The target was a YdhG-like domain-containing protein from Lactobacillaceae: MKKYNQIEDYLADLAPMQLEVVQIMRELLLDAAPGASEVISYNMPAIKQNGQVLVYFAATKSHLGFYPTAAPIVAFADRLQNYETSKGTIKIPYDRPLPVKLIRDIVAYRIGQAGGAKK

The starting design was a nanobody (VHH) of 123 residues: QVQLVESGGGLVQPGGSLRLSCAASGRLFSAYAINWVRQPPGKGLEWVSGIMGIGGKAVYADSVEGRFTIIRDNDKKMVYLQMTSLKTEDTAVYYCAKDKNDDEFGGGDFESEGQGTQVTVSS

A model of the two together, with the target as the first chain:
């Protein structure tokens, strides 16, 4: 299995449609989490803030995988009814517009959760 | 977030052509599906056409299919509506808009962000 050390290596392996969607998702997530950094974690792109990974995302053959952890999926269940979900996973089909506001709101929830979880 | 400004309207005769422009400013334009909607005199908003940001899929209302073409240029942050074979029924104020929910494509509720551009088709 190929291991990625940086996001540029991950992007280089993507098909054109996957690359387009991942690039837009990167821009969206960095806009939603000002000051966050991009990392590779679990061998996929992730957005990290204040030492904590907020969300992960990866292009698959059929969809963009969005991995905000389990808690947001429970909290946003009413707004996720038209998406296929599992624990920690939201599947975003390539043939639908990115749900920009929903993604931003989930990231904001993760930011608040991470800040409130400080010990 | 994204702000949209319409232009290019005018007075044309039936059978004529016009190209409307929608200029975007702000962030994440490429992520949004962009729609043209119109308001005929004395009527509510009517969806005309929409185009995805990713992949460029375009859809049209039955009343304009074959006559109108929606075109998108993400580098210039522009969406165009090329209108041909115009009819008096196409007279309306035209707006470009994103869907309120961002996850719908065509036919949904829309945020009207600009002043619109008047298209008048009259002999």
């Amino acid at each position: 299995m190929k291991k990625y050390n940086q996001i540029e290596d991950y992007l280089a392996d993507l098909a054109p449609m996957q690359l387009e969607v991942v690039q837009i998702m990167r821009e969206l997530l960095l806009d939603a989490a000002p000051g966050a950094s991009e990392v590779i974690s679990y061998n996929m792109p992730a957005i990290k803030q204040n030492g904590q990974v907020l969300v992960y995302f990866a292009a698959t053959k059929s969809h963009l995988g969005f991995y905000p952890t389990a808690a947001p999926i429970v909290a946003f269940a009413d707004r996720l009814q038209n998406y296929e979900t599992s624990k920690g996973t939201i599947k975003i089909p390539y043939d639908r517009p990115l749900p920009v506001k929903l993604i931003r709101d989930i990231v904001a929830y993760r930011i608040g959760q991470a800040g409130g979880a400080k010990k | 977030q994204v702000q949209l400004v319409e232009s290019g309207g005018g007075l044309v005769q039936p059978g004529g052509s016009l190209r409307l422009s929608c200029a975007a400013s702000g962030r994440l334009f490429s992520a949004y599906a962009i729609n043209w909607v119109r308001q005929p005199p004395g009527k509510g908003l009517e969806w005309v056409s929409g185009i995805m940001g990713i992949g460029g899929k375009a859809v049209y209302a039955d009343s304009v299919e074959g006559r109108f073409t929606i075109i998108r240029d993400n580098d210039k942050k522009m969406v165009y509506l090329q209108m041909t074979s115009l009819k008096t029924e196409d007279t309306a104020v035209y707006y470009c808009a994103k869907d309120k929910n961002d996850d719908e494509f065509g036919g949904g509720d829309f945020e009207s962000e600009g002043q619109g551009t008047q298209v008048t088709v009259s002999s």

The site on the target combined helix residues (E20, V21, I24, E27, L28, D31, V100, K101, L102 and R104) with loop residues (Y83 and the stretch from Y94 to P99). Numbering is sequential along each chain and follows no antibody scheme. Every structure and outcome here was computed by structure prediction, and binding was never measured. The starting nanobody could not be placed on the target with confidence, so its residues had no reliable contacts.

The first design made three changes to the nanobody, S30F, G55V and D102Y, each adding a larger, more hydrophobic side chain. Predicted binding was weaker than for the start. The pose remained uncertain, leaving no contacts to explain the result, and the changes were dropped.

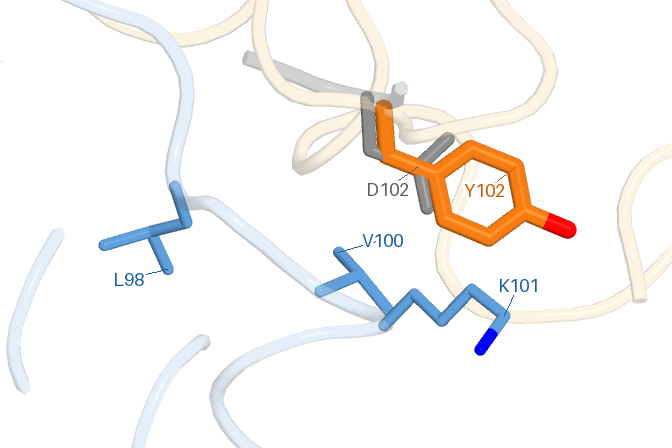
D102Y is shown with target L98, V100 and K101, with the old side chain in gray, the new one in orange and target residues in blue. Only one of the repeated predictions is pictured each time, with dashes for its possible hydrogen bonds; some don't hold up in repeat predictions, and the text doesn't count them.

Design 2 applied R27Y, L28K and G55Y to the start, moving a positive charge along by one position and adding two aromatic rings. It scored below the starting design. Again no dependable pose emerged to suggest a cause.

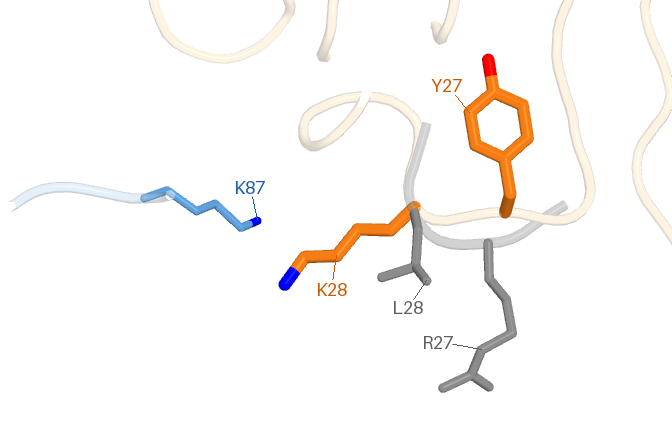
L28K and R27Y are shown with target K87, with the old binder laid onto the new pose.

Design 3 tried D102M alone, exchanging a short acid for a flexible, nonpolar side chain. The change was predicted to impair binding, and the placement stayed unresolved. Simply removing the charge at binder position 102 did not appear to be enough.

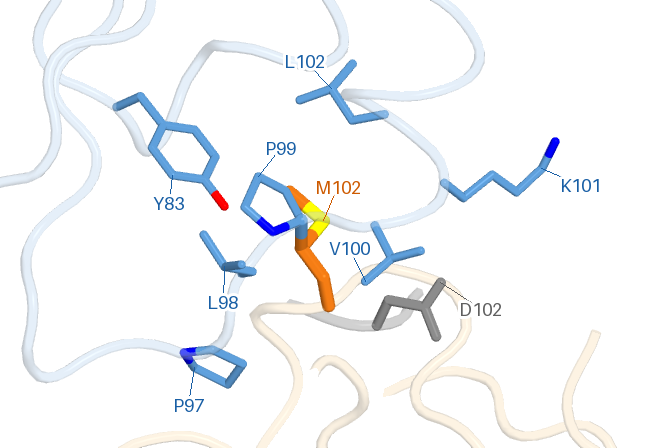
D102M is shown with target Y83 and the stretch from P97 to L102.

Design 4 combined A33V, N101L and E104Y, still on the starting sequence. Predicted affinity rose, and this became the best design so far. The nanobody now had a defined pose, in which its V33 rested on target P97 and its L101 grazed target K101, while Y104 found no consistent partner. The branched valine may have supplied nonpolar surface suited to the proline ring, although the three changes were not tested separately.

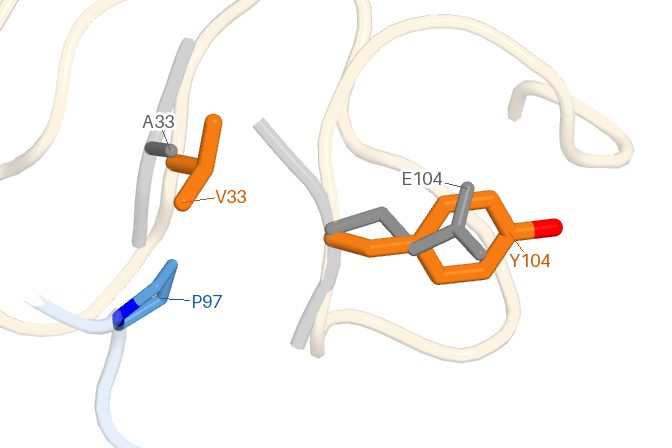
A33V and E104Y are shown with target P97.

Design 5 added L28N, M52F and D102E to design 4. Binder L28 had lain against target E27, L28 and D31, binder M52 against target D95, R96 and P97, and binder D102 against target V100. Predicted binding was much weaker, and the pose became unreliable. A polar asparagine may have been a poor substitute for leucine on the helix, or a rigid ring a poor fit where methionine had followed the loop. Design 4 was retained.

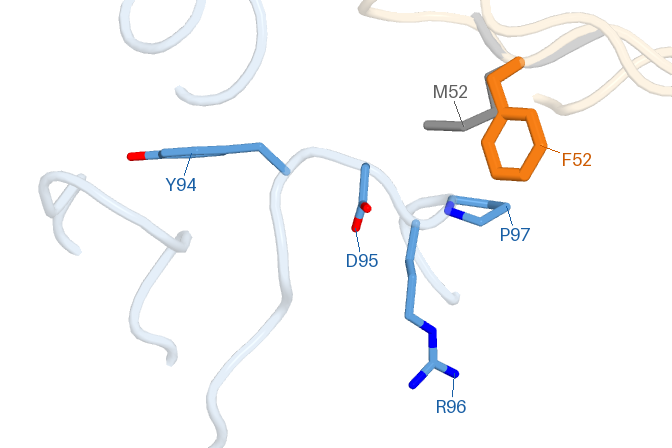
M52F is shown with target Y94, D95, R96 and P97, with the variant laid onto the earlier design's pose.

Design 6 made D102N and G107S in design 4, where binder D102 touched target V100 and G107 had no lasting contact. The pair was expected to help, and both changes were carried forward. N102 stayed against target V100 and gained a hydrogen bond to the backbone of target L98, whereas S107 remained unengaged. An amide can donate a hydrogen bond to a backbone carbonyl, which a charged aspartate cannot. That made D102N the likelier contributor, though an effect of serine on the binder loop's shape was also possible.

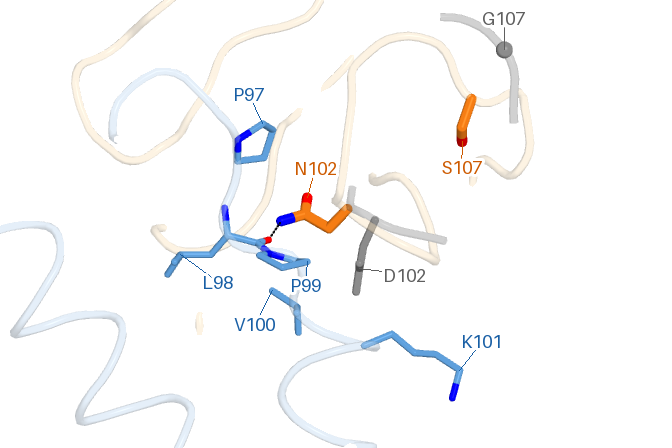
D102N and G107S are shown with target P97, L98, P99, V100 and K101.

Design 7 introduced L28K and G53H into design 6. Binder L28 had covered target E27, L28 and D31, and binder G53 had just reached target E20. Predicted affinity fell sharply, and the nanobody lost its defined placement. Lysine might seem a match for the two acids on this helix, but the target leucine between them probably favored a nonpolar partner. Histidine may also have needed more room than glycine had occupied.

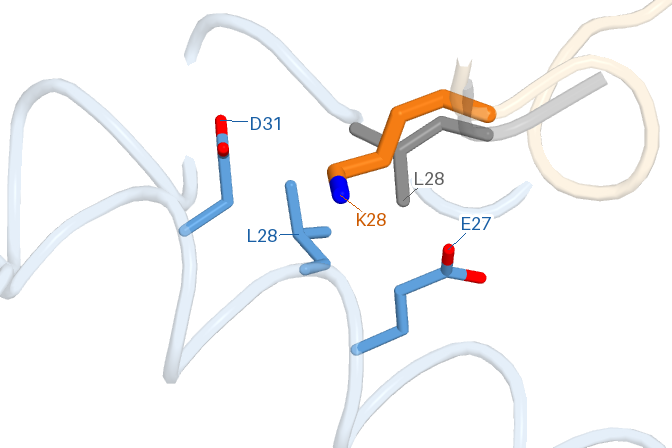
Binder L28K is shown with target E27, L28 and D31.

Design 8 made the single change M52V in design 6, at the methionine lying along target D95, R96 and P97. It scored far below the best design so far and gave no trustworthy pose. Here the loss could be assigned to one position. Valine is hydrophobic too, but it is short and branches next to the backbone, so methionine's reach and flexibility were probably what suited this loop.

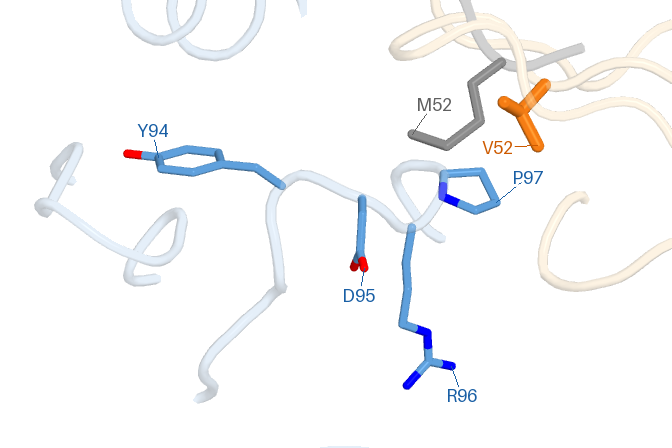
M52V is shown with target Y94, D95, R96 and P97.

In design 9 the changes were Y32Q, G53A and D103F. Binder Y32 had leaned on target V100, G53 had brushed target E20, and D103 had sat against target P99. Together they were predicted to impair binding severely, and no new contacts could be assigned. Loss of the aromatic ring over valine, crowding at position 53 and extra bulk beside the proline were all possible causes. Design 6 stayed in place.

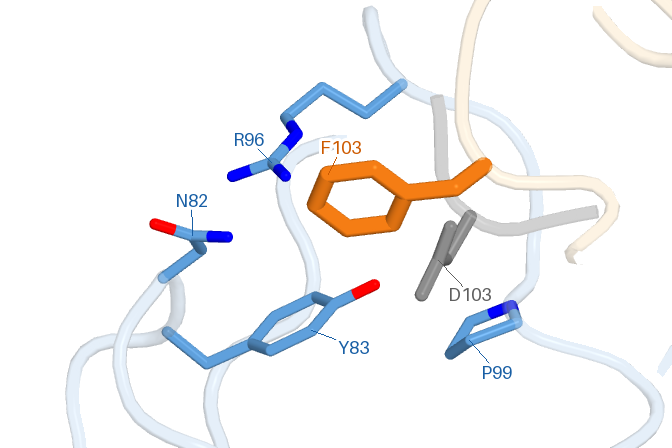
D103F is shown with target N82, Y83, R96 and P99.

Design 10 carried M52G, N102D and G106F. Binder M52 had spanned target D95 to P97, N102 had touched target V100 and bonded to the target L98 backbone, and G106 had lacked a regular partner. Predicted binding was far weaker than for design 6, with the pose again uncertain. Removing the methionine side chain plausibly repeated the problem seen with valine, and losing the amide at position 102 may have added to it.

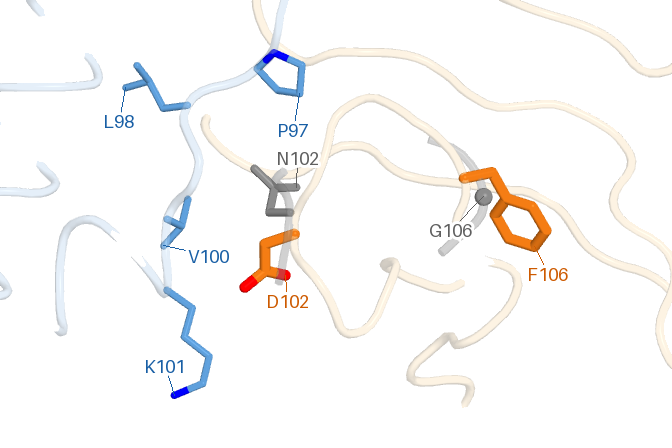
N102D and G106F are shown with target P97, L98, V100 and K101.

Design 11 tested R27Y, S30Y and G55I. In design 6, binder R27 formed a salt bridge with target D31, S30 lay against target I24, and G55 skimmed target M17 and E20. These changes were expected to hurt considerably and were discarded. Y27 still touched target D31, with a hydrogen bond in place of the salt bridge, while Y30 stayed on target I24 and I55 met target D95. The unchanged binder I54, however, lost its packing against target E20 and L98. The added bulk may have displaced that binder loop, compounding the loss of the charge pair.

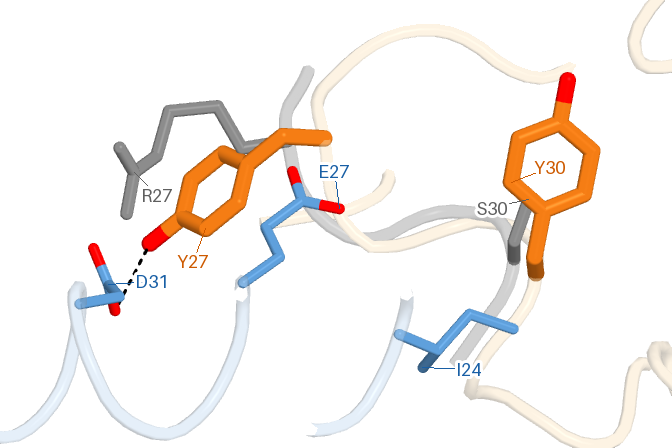
R27Y and S30Y are shown with target I24, E27 and D31.

Design 12 made only D103E, lengthening the binder acid that rested on target P99. It scored above design 6 and became the best design so far. E103 kept the proline contact, and elsewhere the backbone of binder L28 gained a hydrogen bond to target E27. The extra methylene may have let the nanobody settle differently, but the local contacts did not explain the gain.

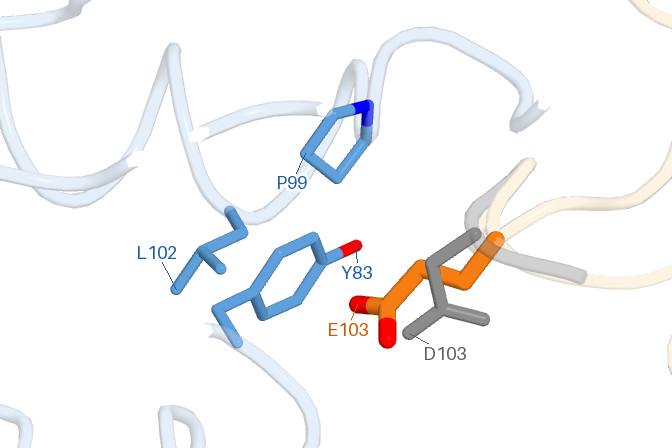
D103E is shown with target Y83, P99 and L102.

Design 13 added I54H and Y104W to design 12. Binder I54 had nestled among target E20, V21, I24 and L98, and binder Y104 had by then formed hydrogen bonds to target N82 and R96. Predicted binding was much stronger, and both changes were kept. H54 touched target E20, V21 and P97 and hydrogen-bonded to the backbone of target Y94 and R96. W104 gave up the tyrosine's hydrogen bonds and lay against target R96.

Other binder residues also gained contacts: K57 bonded to the target D95 backbone, K100 met target K101, and L101 formed a backbone-to-backbone hydrogen bond with target V100. Histidine can pack like a flat ring while its nitrogens form hydrogen bonds, which probably suited a spot between a helix and exposed loop backbone. Tryptophan offered a broad face for the arginine. The share due to each change was unknown.

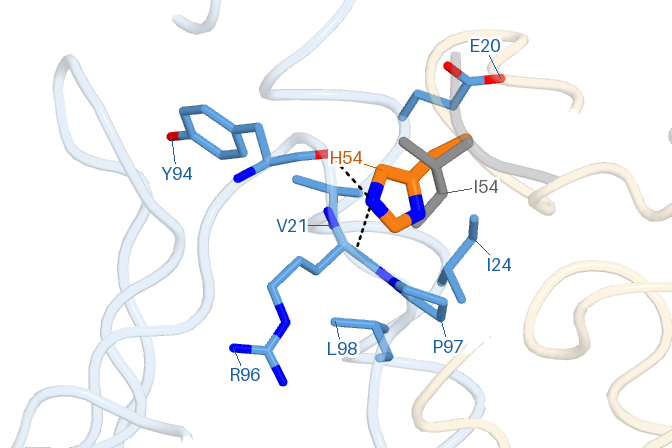
I54H is shown with target E20, V21, I24, Y94, R96, P97 and L98.

Design 14 applied M52Q and H54I to design 13. Both old residues had engaged the target loop, M52 by packing along D95 to P97 and H54 through its P97 contact and backbone hydrogen bonds. Predicted affinity fell steeply. Q52 touched only target P97, and I54 only target E20, V21 and I24. Hydrogen bonds from binder G55 to target E20 and from binder K57 to target D95 disappeared, as did the contact of binder K100 with target K101. Together the changes seemed to release much of the hold on the loop.

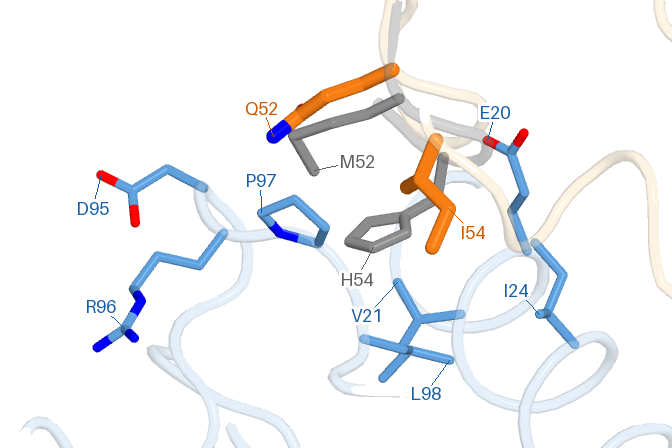
H54I and M52Q are shown with target E20, V21, I24 and D95 to L98.

Design 15 paired H54I with L101N, again in design 13. Binder H54 had bridged the target's helix and loop, while binder L101 had bonded to the target V100 backbone and leaned on target K101. The result scored below the best design so far. I54 packed against target V21, I24 and L98 without histidine's hydrogen bonds, and N101 kept the backbone bond but lost the lysine contact. The drop was consistent with a preference for histidine at position 54, though L101N could also have contributed.

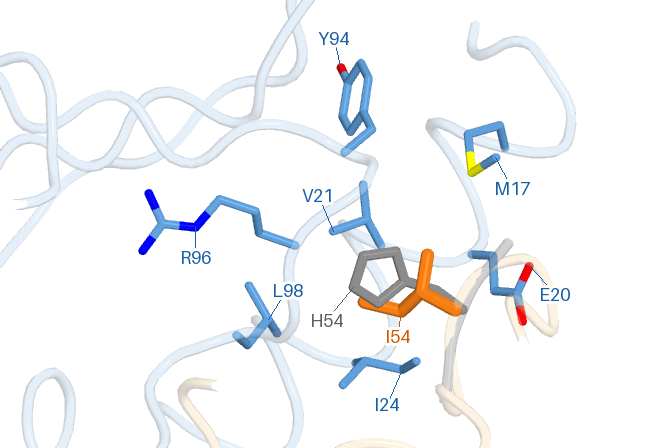
H54I is shown with target M17, E20, V21, I24, Y94, R96 and L98.

Design 16 made L101N and N102D in design 13, where these two binder residues held the backbone of target V100 and L98 and packed against target K101 and V100. Predicted binding was weaker. N101 had no persistent contact, and binder K100 also left target K101. D102 stayed on target V100 but hydrogen-bonded to the backbone of target K101 instead of L98. Leucine followed by asparagine probably aligned the binder loop better with this stretch.

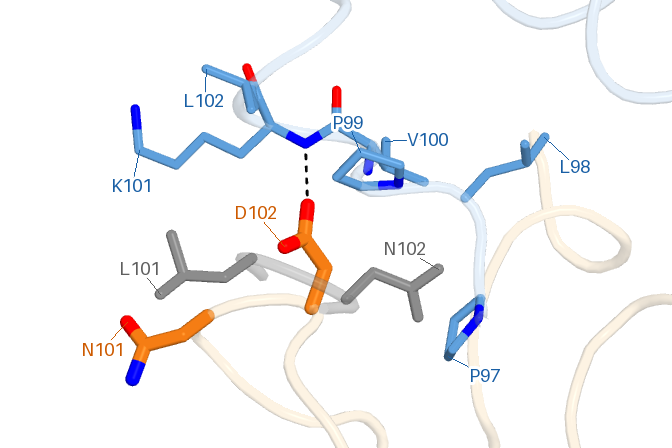
N102D and L101N are shown with target residues P97 to L102.

The best design overall was design 13, which carried A33V, I54H, N101L, D102N, D103E, E104W and G107S relative to the start. Its predicted binding was far stronger than that of the starting nanobody, and its interface was modelled with confidence.

Its sequence was: QVQLVESGGGLVQPGGSLRLSCAASGRLFSAYVINWVRQPPGKGLEWVSGIMGHGGKAVYADSVEGRFTIIRDNDKKMVYLQMTSLKTEDTAVYYCAKDKLNEWFGSGDFESEGQGTQVTVSS

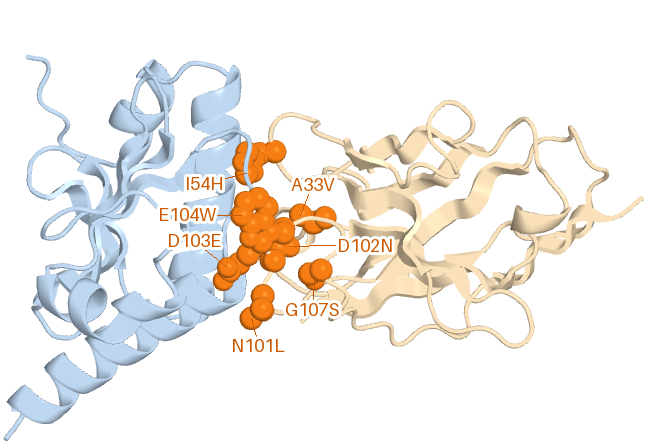
The whole final complex is shown with the target in pale blue, the binder in pale orange and the side chains that differ from the start as orange spheres.

The predictions favored a binder that followed the target from Y94 to K101, packing against its side chains and hydrogen-bonding to its backbone. The clearest single requirement was a long, flexible, nonpolar methionine at binder position 52, and glutamate was preferred to aspartate at 103, beside target P99. Combined changes supported a ring able to form hydrogen bonds at 54, a compact hydrophobe at 33 on target P97, leucine at 101, an amide at 102 for the target L98 backbone, and a broad aromatic at 104 on target R96. On the helices, the favored design kept binder R27 paired with target D31, binder L28 against target L28, a small S30 on target I24, and Y32 over target V100.

The predictions argued against shortening M52, and every design that replaced it scored far lower. They also disfavored polar replacements for binder L28, loss of the R27 charge, and larger residues at binder S30, G53 or G55, although these were only ever tested alongside other changes.